The target is a DUF1653 domain-containing protein from the TACK group, possibly a single domain of it.

Target sequence: MTEDKFKNEKIKLTPETGFNLVGMDYFAEPGNQLYLVEHFEMYQDALNAKKDRKNPDEYFVLYKGTGEEFFCR

Starting nanobody, numbered sequentially along the chain: QVQLQESGGGSVQAGGSLRLSCVASGSTSGIKLMDWYRQAPGKQRELVAGIKRDGSTKYGDFVKGRFTISRDNAKNTVYLQMDSLKPEDTAVYYCAAKVLDSGLDLEDYWGHGTQVTVSS

Every structure and binding outcome here is computed rather than measured.

## Candidate 1: L104W

Q: Is predicted binding increased, decreased or unchanged by L104W?

A: Essentially unchanged, so the starting design remains the baseline. The binder's Leu104, in CDR3, lies against the target's Phe6, Lys10, Phe60 and Cys72, with a backbone hydrogen bond to Lys10. Tryptophan keeps all of this and also reaches the target's Leu34 and Leu62. This largely hydrophobic patch seems to have room for a big ring, but the extra contact brings no clear benefit.

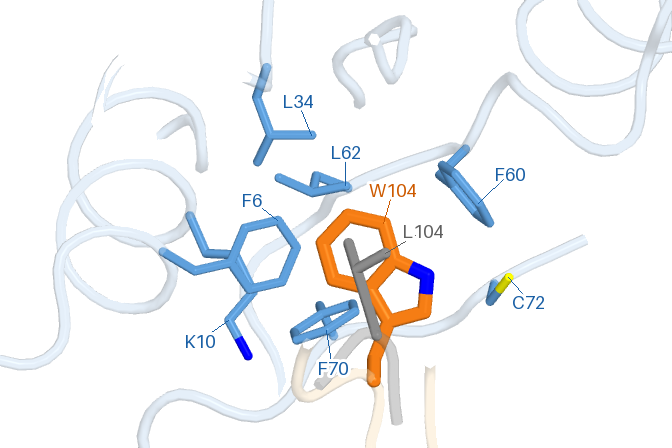
L104W near the target's Phe6, Lys10 and Phe60, with the old side chain gray, the new one orange and target residues blue. Throughout, dashed lines are the polar contacts of just the one model drawn; the text counts only contacts that most of the models share.

## Candidate 2: K52Y and T57D

Q: Should I expect K52Y with T57D to leave binding intact, or change it?

A: Expect it to change, much for the worse. In the baseline's CDR2, Lys52 rests against the target's Tyr26 and Phe27 and forms a salt bridge with its Glu58, while Thr57 only grazes Phe27. The candidate cannot be placed reliably on the target. Removing a positive charge and adding a negative one may suit this acidic neighborhood poorly, though neither change can be blamed alone.

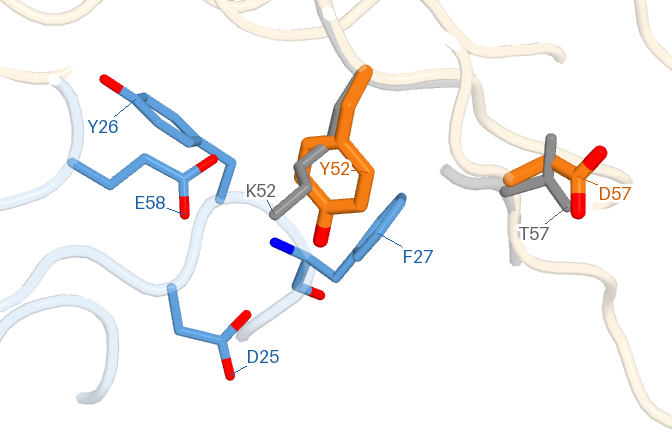
K52Y and T57D laid onto the earlier design's pose, near the target's Tyr26, Phe27 and Glu58.

## Candidate 3: K98N

Q: How is predicted binding affected by K98N?

A: Negatively, and the baseline stays. The binder's Lys98, in CDR3, only brushes the target's Tyr26 and Gln33, yet with asparagine the binding arrangement becomes uncertain. Such light contact does not explain the loss, although lysine's reach or positive charge may matter.

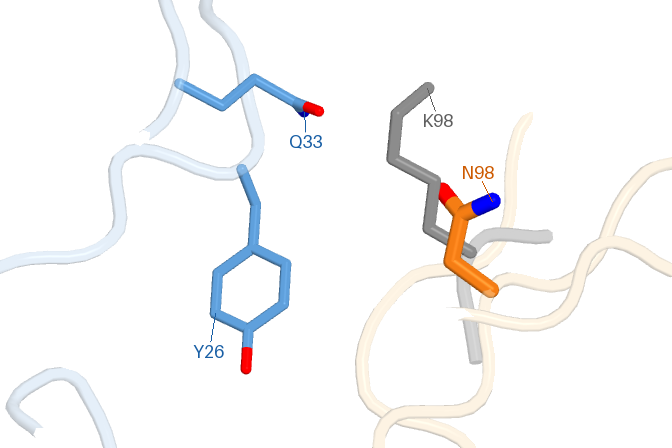
K98N beside the target's Tyr26 and Gln33.

## Candidate 4: T57F

Q: Is the binder with T57F predicted to be weaker or stronger?

A: Neither, so the change is not kept. Like the threonine it replaces, phenylalanine at this CDR2 position makes only glancing contact with the target's Phe27. The position appears too peripheral for the added ring to help.

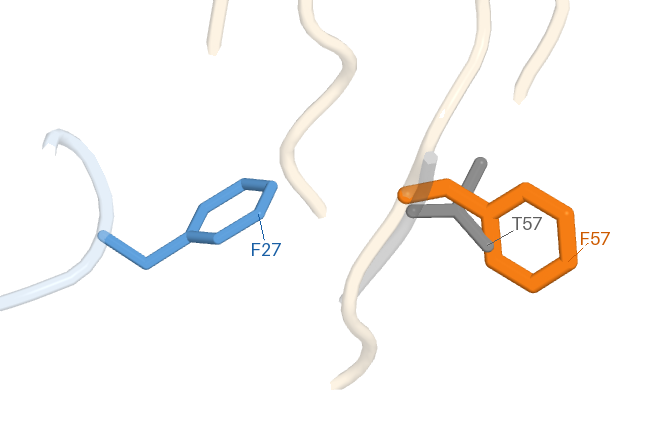
T57F near the target's Phe27.

## Candidate 5: L104F

Q: Is L104F bad news for predicted binding?

A: No, good news: predicted binding rises, and this becomes the baseline. The binder's Phe104 retains leucine's contacts and backbone hydrogen bond while extending to the target's Met24, Leu34 and Leu62. Tryptophan also reaches those leucines, but misses Met24 and brings no gain. The shape of the ring therefore seems to count for more than sheer size.

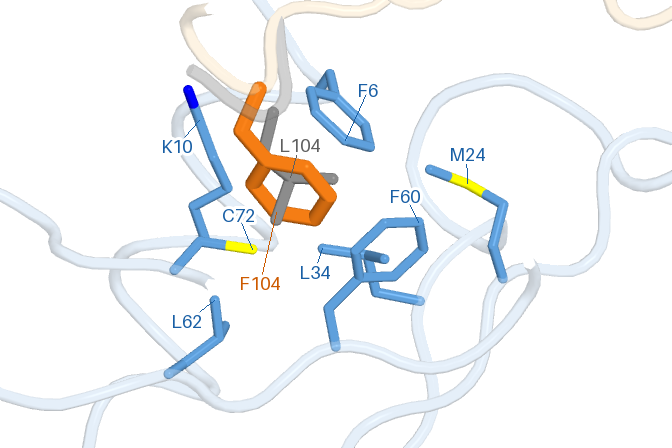
L104F among the target's Phe6, Met24, Leu34, Phe60 and Leu62.

## Candidate 6: L100N and G103D

Q: Do L100N and G103D together increase predicted binding, decrease it or leave it unchanged?

A: They decrease it sharply and are dropped. In CDR3, Leu100 sits against the target's Phe60, whereas Asn100 lies against its Tyr26 and hydrogen-bonds to it. The binder's Gly103 skims the target's Lys10, but Asp103 finds no lasting partner despite the opposite charge nearby. The target's Met24 also trades contact with Phe104 for contact with the binder's Leu106. Either change, or both, may unsettle the loop's hydrophobic fit.

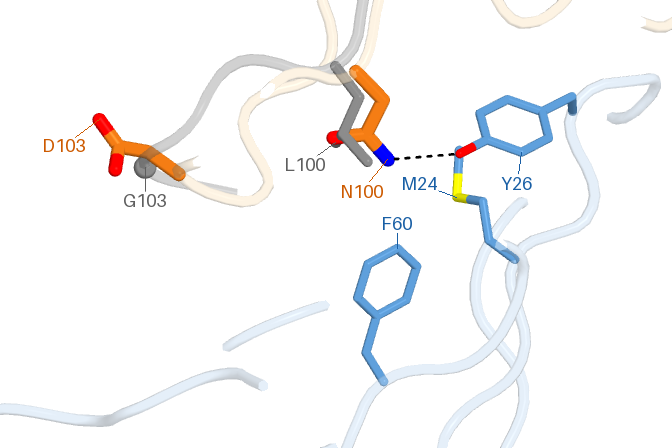
L100N and G103D, with the target's Met24, Tyr26 and Phe60.

## Candidate 7: K32Y and L106Q

Q: Would you expect binding to stay intact with K32Y and L106Q, or to change?

A: To change, with a large predicted loss. In CDR1, Tyr32 keeps lysine's contact with the target's Tyr26 and adds its Met24. In CDR3, Leu106 lies against the target's Phe6 and Tyr26; glutamine gives up Tyr26, touches Met24 and hydrogen-bonds to the target's Gln33. The binder's Leu100 now meets Met24, while Phe104 loses it. A polar group among these hydrophobic residues could be costly, but its effect cannot be separated from that of K32Y.

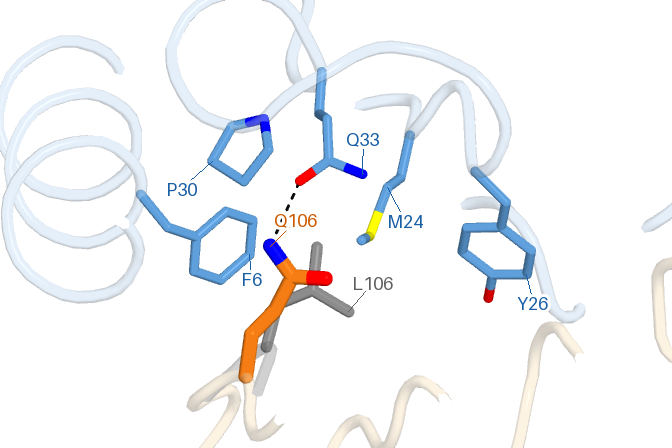
L106Q with the target's Phe6, Met24, Tyr26 and Gln33.

## Candidate 8: K32F and F104M

Q: What do K32F and F104M do to predicted binding?

A: They hurt it badly, and the baseline stands. The binder's Lys32 normally leans on the target's Tyr26, and Phe104 fills the patch around the target's Phe6 and Phe60. With both replaced, no dependable complex emerges. Flexible methionine may fill that patch less well than a ring, but the loss could equally come from position 32.

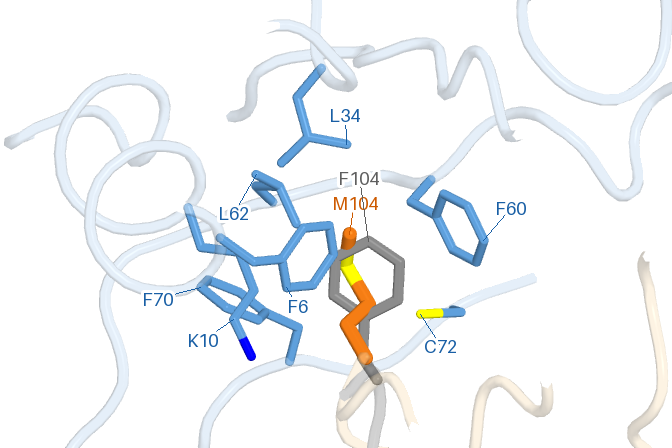
F104M near the target's Phe6, Leu34, Phe60 and Leu62.

## Candidate 9: L100V

Q: Weaker or stronger in the prediction: the binder with L100V?

A: Much weaker, so leucine stays. The binder's Val100 loses the target's Phe60 and settles against its Tyr26, as asparagine does. A new salt bridge between the binder's Lys32 and the target's Asp57 does not make up the difference. Since valine is also hydrophobic, leucine's length and shape probably matter for reaching Phe60.

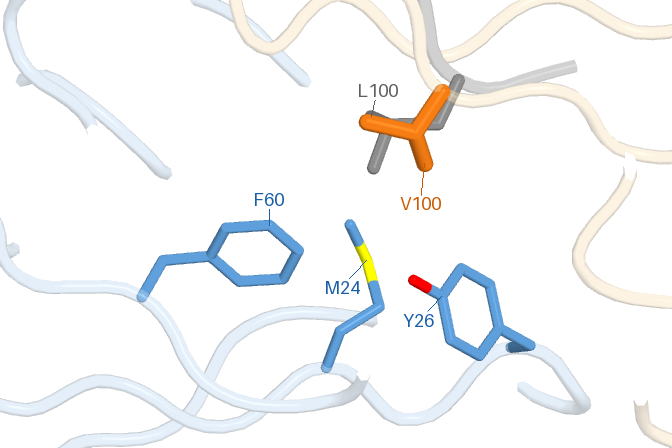
L100V with the target's Met24, Tyr26 and Phe60.

## Candidate 10: G50I

Q: Honestly, does G50I spell trouble for predicted binding?

A: Yes, predicted binding suffers greatly, and glycine is retained. The binder's Gly50, in CDR2, is just within reach of the target's Phe27. With isoleucine, the binder has no convincing placement. A bulky, branched side chain may crowd Phe27 or disturb neighboring binder residues where glycine leaves space.

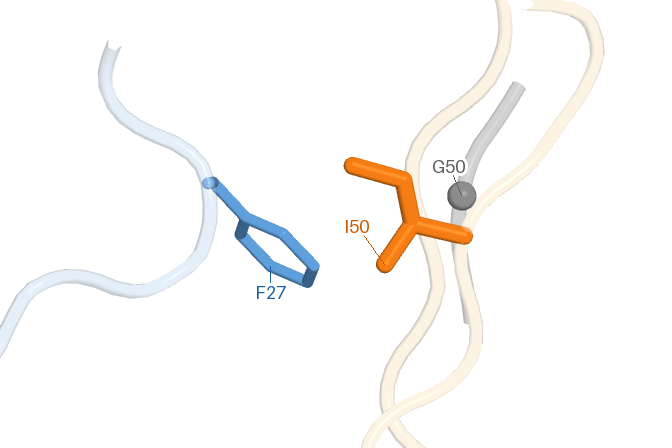
G50I beside the target's Phe27.

## Candidate 11: D101Y

Q: Would you class predicted binding with D101Y as increased, decreased or unchanged?

A: Increased, and Tyr101 joins Phe104 in the baseline. Neither aspartate nor tyrosine at this CDR3 position makes sustained contact with the target. However, the binder's Leu106 gains the target's Met24, this time without Phe104 losing it. The benefit may be indirect, through loop shape or the removal of a negative charge facing an acidic target.

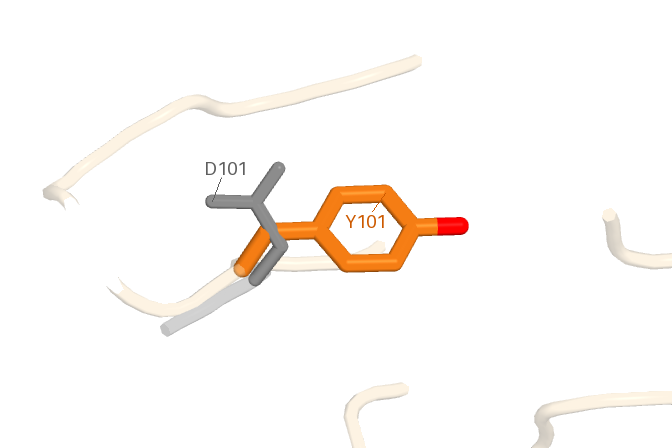
D101Y, with no target residue close enough to be drawn.

## Candidate 12: F104R and D105E

Q: Should I expect F104R with D105E to preserve binding, or alter it?

A: Expect a steep fall, so neither is kept. In the baseline, Phe104 occupies the hydrophobic patch and its neighbor Asp105 forms a salt bridge with the target's Lys10. The candidate's position on the target is unresolved. Arginine would bring charge into a greasy site beside Lys10, and the longer glutamate could misalign the bridge, but their separate effects are unknown.

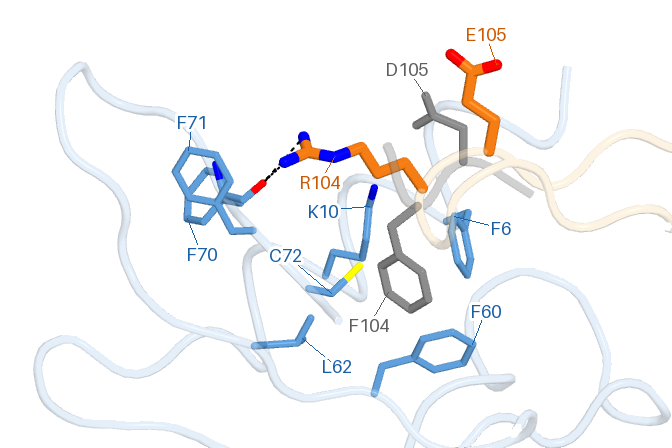
F104R and D105E near the target's Phe6, Lys10, Phe60 and Leu62.

## Candidate 13: D105V

Q: How does predicted binding respond to D105V?

A: Very negatively, and aspartate stays. Valine cannot reproduce the salt bridge between the binder's Asp105 and the target's Lys10, and no trustworthy arrangement is found. Because this change comes alone, it shows that position 105 matters, probably because that charge pair helps hold CDR3 in place.

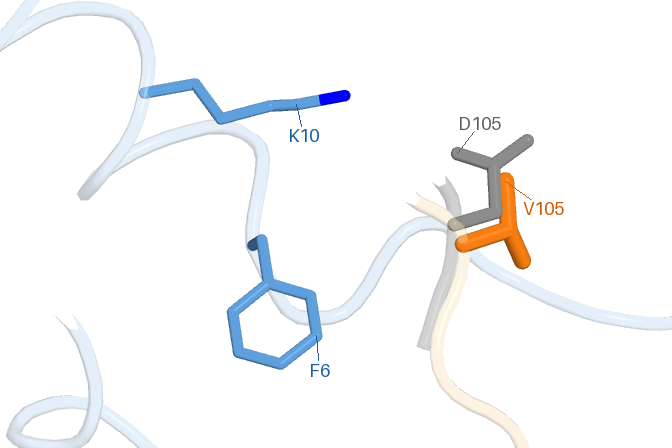
D105V near the target's Phe6 and Lys10.

## Candidate 14: S102P and D108E

Q: With S102P and D108E, is the binder expected to be weaker or stronger?

A: Stronger, and both CDR3 changes enter the baseline. Position 102 stays out of regular contact, and Glu108 only brushes the target's Pro30, as aspartate does. The difference appears at the binder's Lys98, which now hydrogen-bonds to the target's Gln33 and to the backbone of its Tyr26 and Ala28. Proline might stiffen the loop, or glutamate might help orient Lys98, but the credit belongs to the pair.

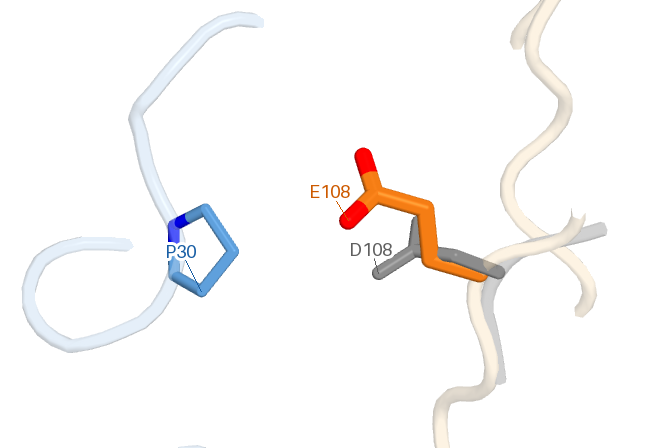
D108E beside the target's Pro30.

## Candidate 15: S56M

Q: Is S56M bad news for the modelled binding?

A: No, it is neutral news, and the baseline is unchanged. In CDR2, Ser56 hardly reaches the target's Phe27, while methionine rests against it. Hydrophobic contact suits that ring, but apparently adds little here, perhaps because other binder residues already cover much of it.

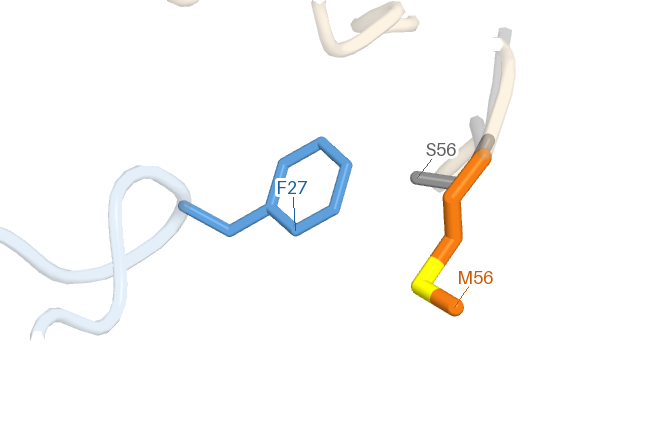
S56M next to the target's Phe27.

## Candidate 16: L33N

Q: Increased, decreased or unchanged: what is the binding prediction for L33N?

A: Decreased, so leucine is kept. In CDR1, Leu33 nestles against the target's Tyr26 and Phe27. Asparagine stays on Tyr26 and hydrogen-bonds to its backbone, but loses Phe27. The binder's Lys98 also loses its bonds to the target's Ala28 and Gln33. The new polar contact seems a poor exchange for leucine's fit against both rings.

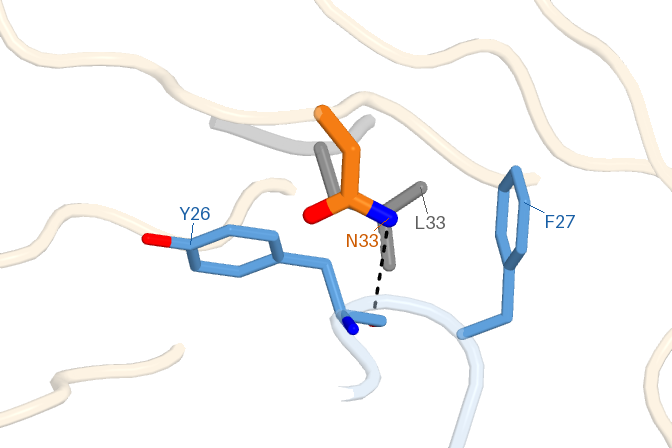
L33N beside the target's Tyr26 and Phe27.

## What the target wants

The best design is candidate 14, carrying D101Y, S102P, L104F and D108E. It is predicted to bind far better than the start, with a confidently modelled interface.

Final sequence: QVQLQESGGGSVQAGGSLRLSCVASGSTSGIKLMDWYRQAPGKQRELVAGIKRDGSTKYGDFVKGRFTISRDNAKNTVYLQMDSLKPEDTAVYYCAAKVLYPGFDLEEYWGHGTQVTVSS

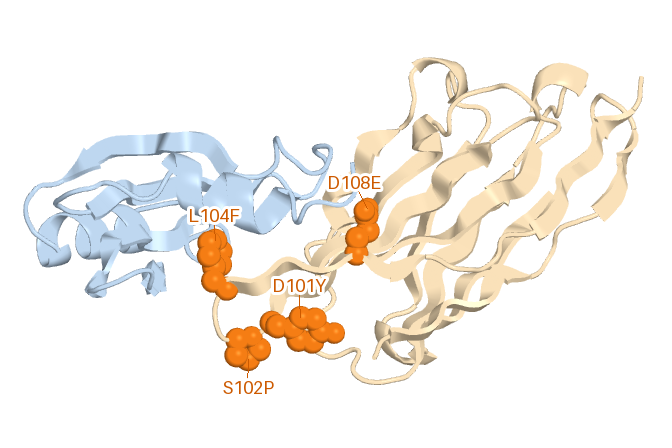
The final complex, with the target pale blue, the binder pale orange and side chains that differ from the start as orange spheres.

The predictions favor a close hydrophobic fit from CDR3: phenylalanine at 104 in the patch around the target's Phe6, Met24 and Phe60, leucine at 100 reaching Phe60, and leucine at 106 against Phe6, Met24 and Tyr26. The target's Tyr26 and Phe27 are best served by the binder's Leu33, with support from Lys32, Lys52 and Lys58 and room left by Gly50.

Around these contacts, the predictions favor the binder's Asp105 paired with the target's Lys10, Lys52 paired with the target's Glu58, and Lys98 bonding to the target's Gln33 and nearby backbone. Tyr101 and the Pro102 and Glu108 pair appear to help the binder indirectly.

They argue against shortening Leu100 or Lys98, making Leu33 polar, putting bulk at 50 or removing the acid at 105. The losses involving positions 32, 52 and 106 come from paired changes, so those warnings are less certain. The larger side chains tried at 56 and 57, and tryptophan at 104, add contact or bulk without a predicted gain.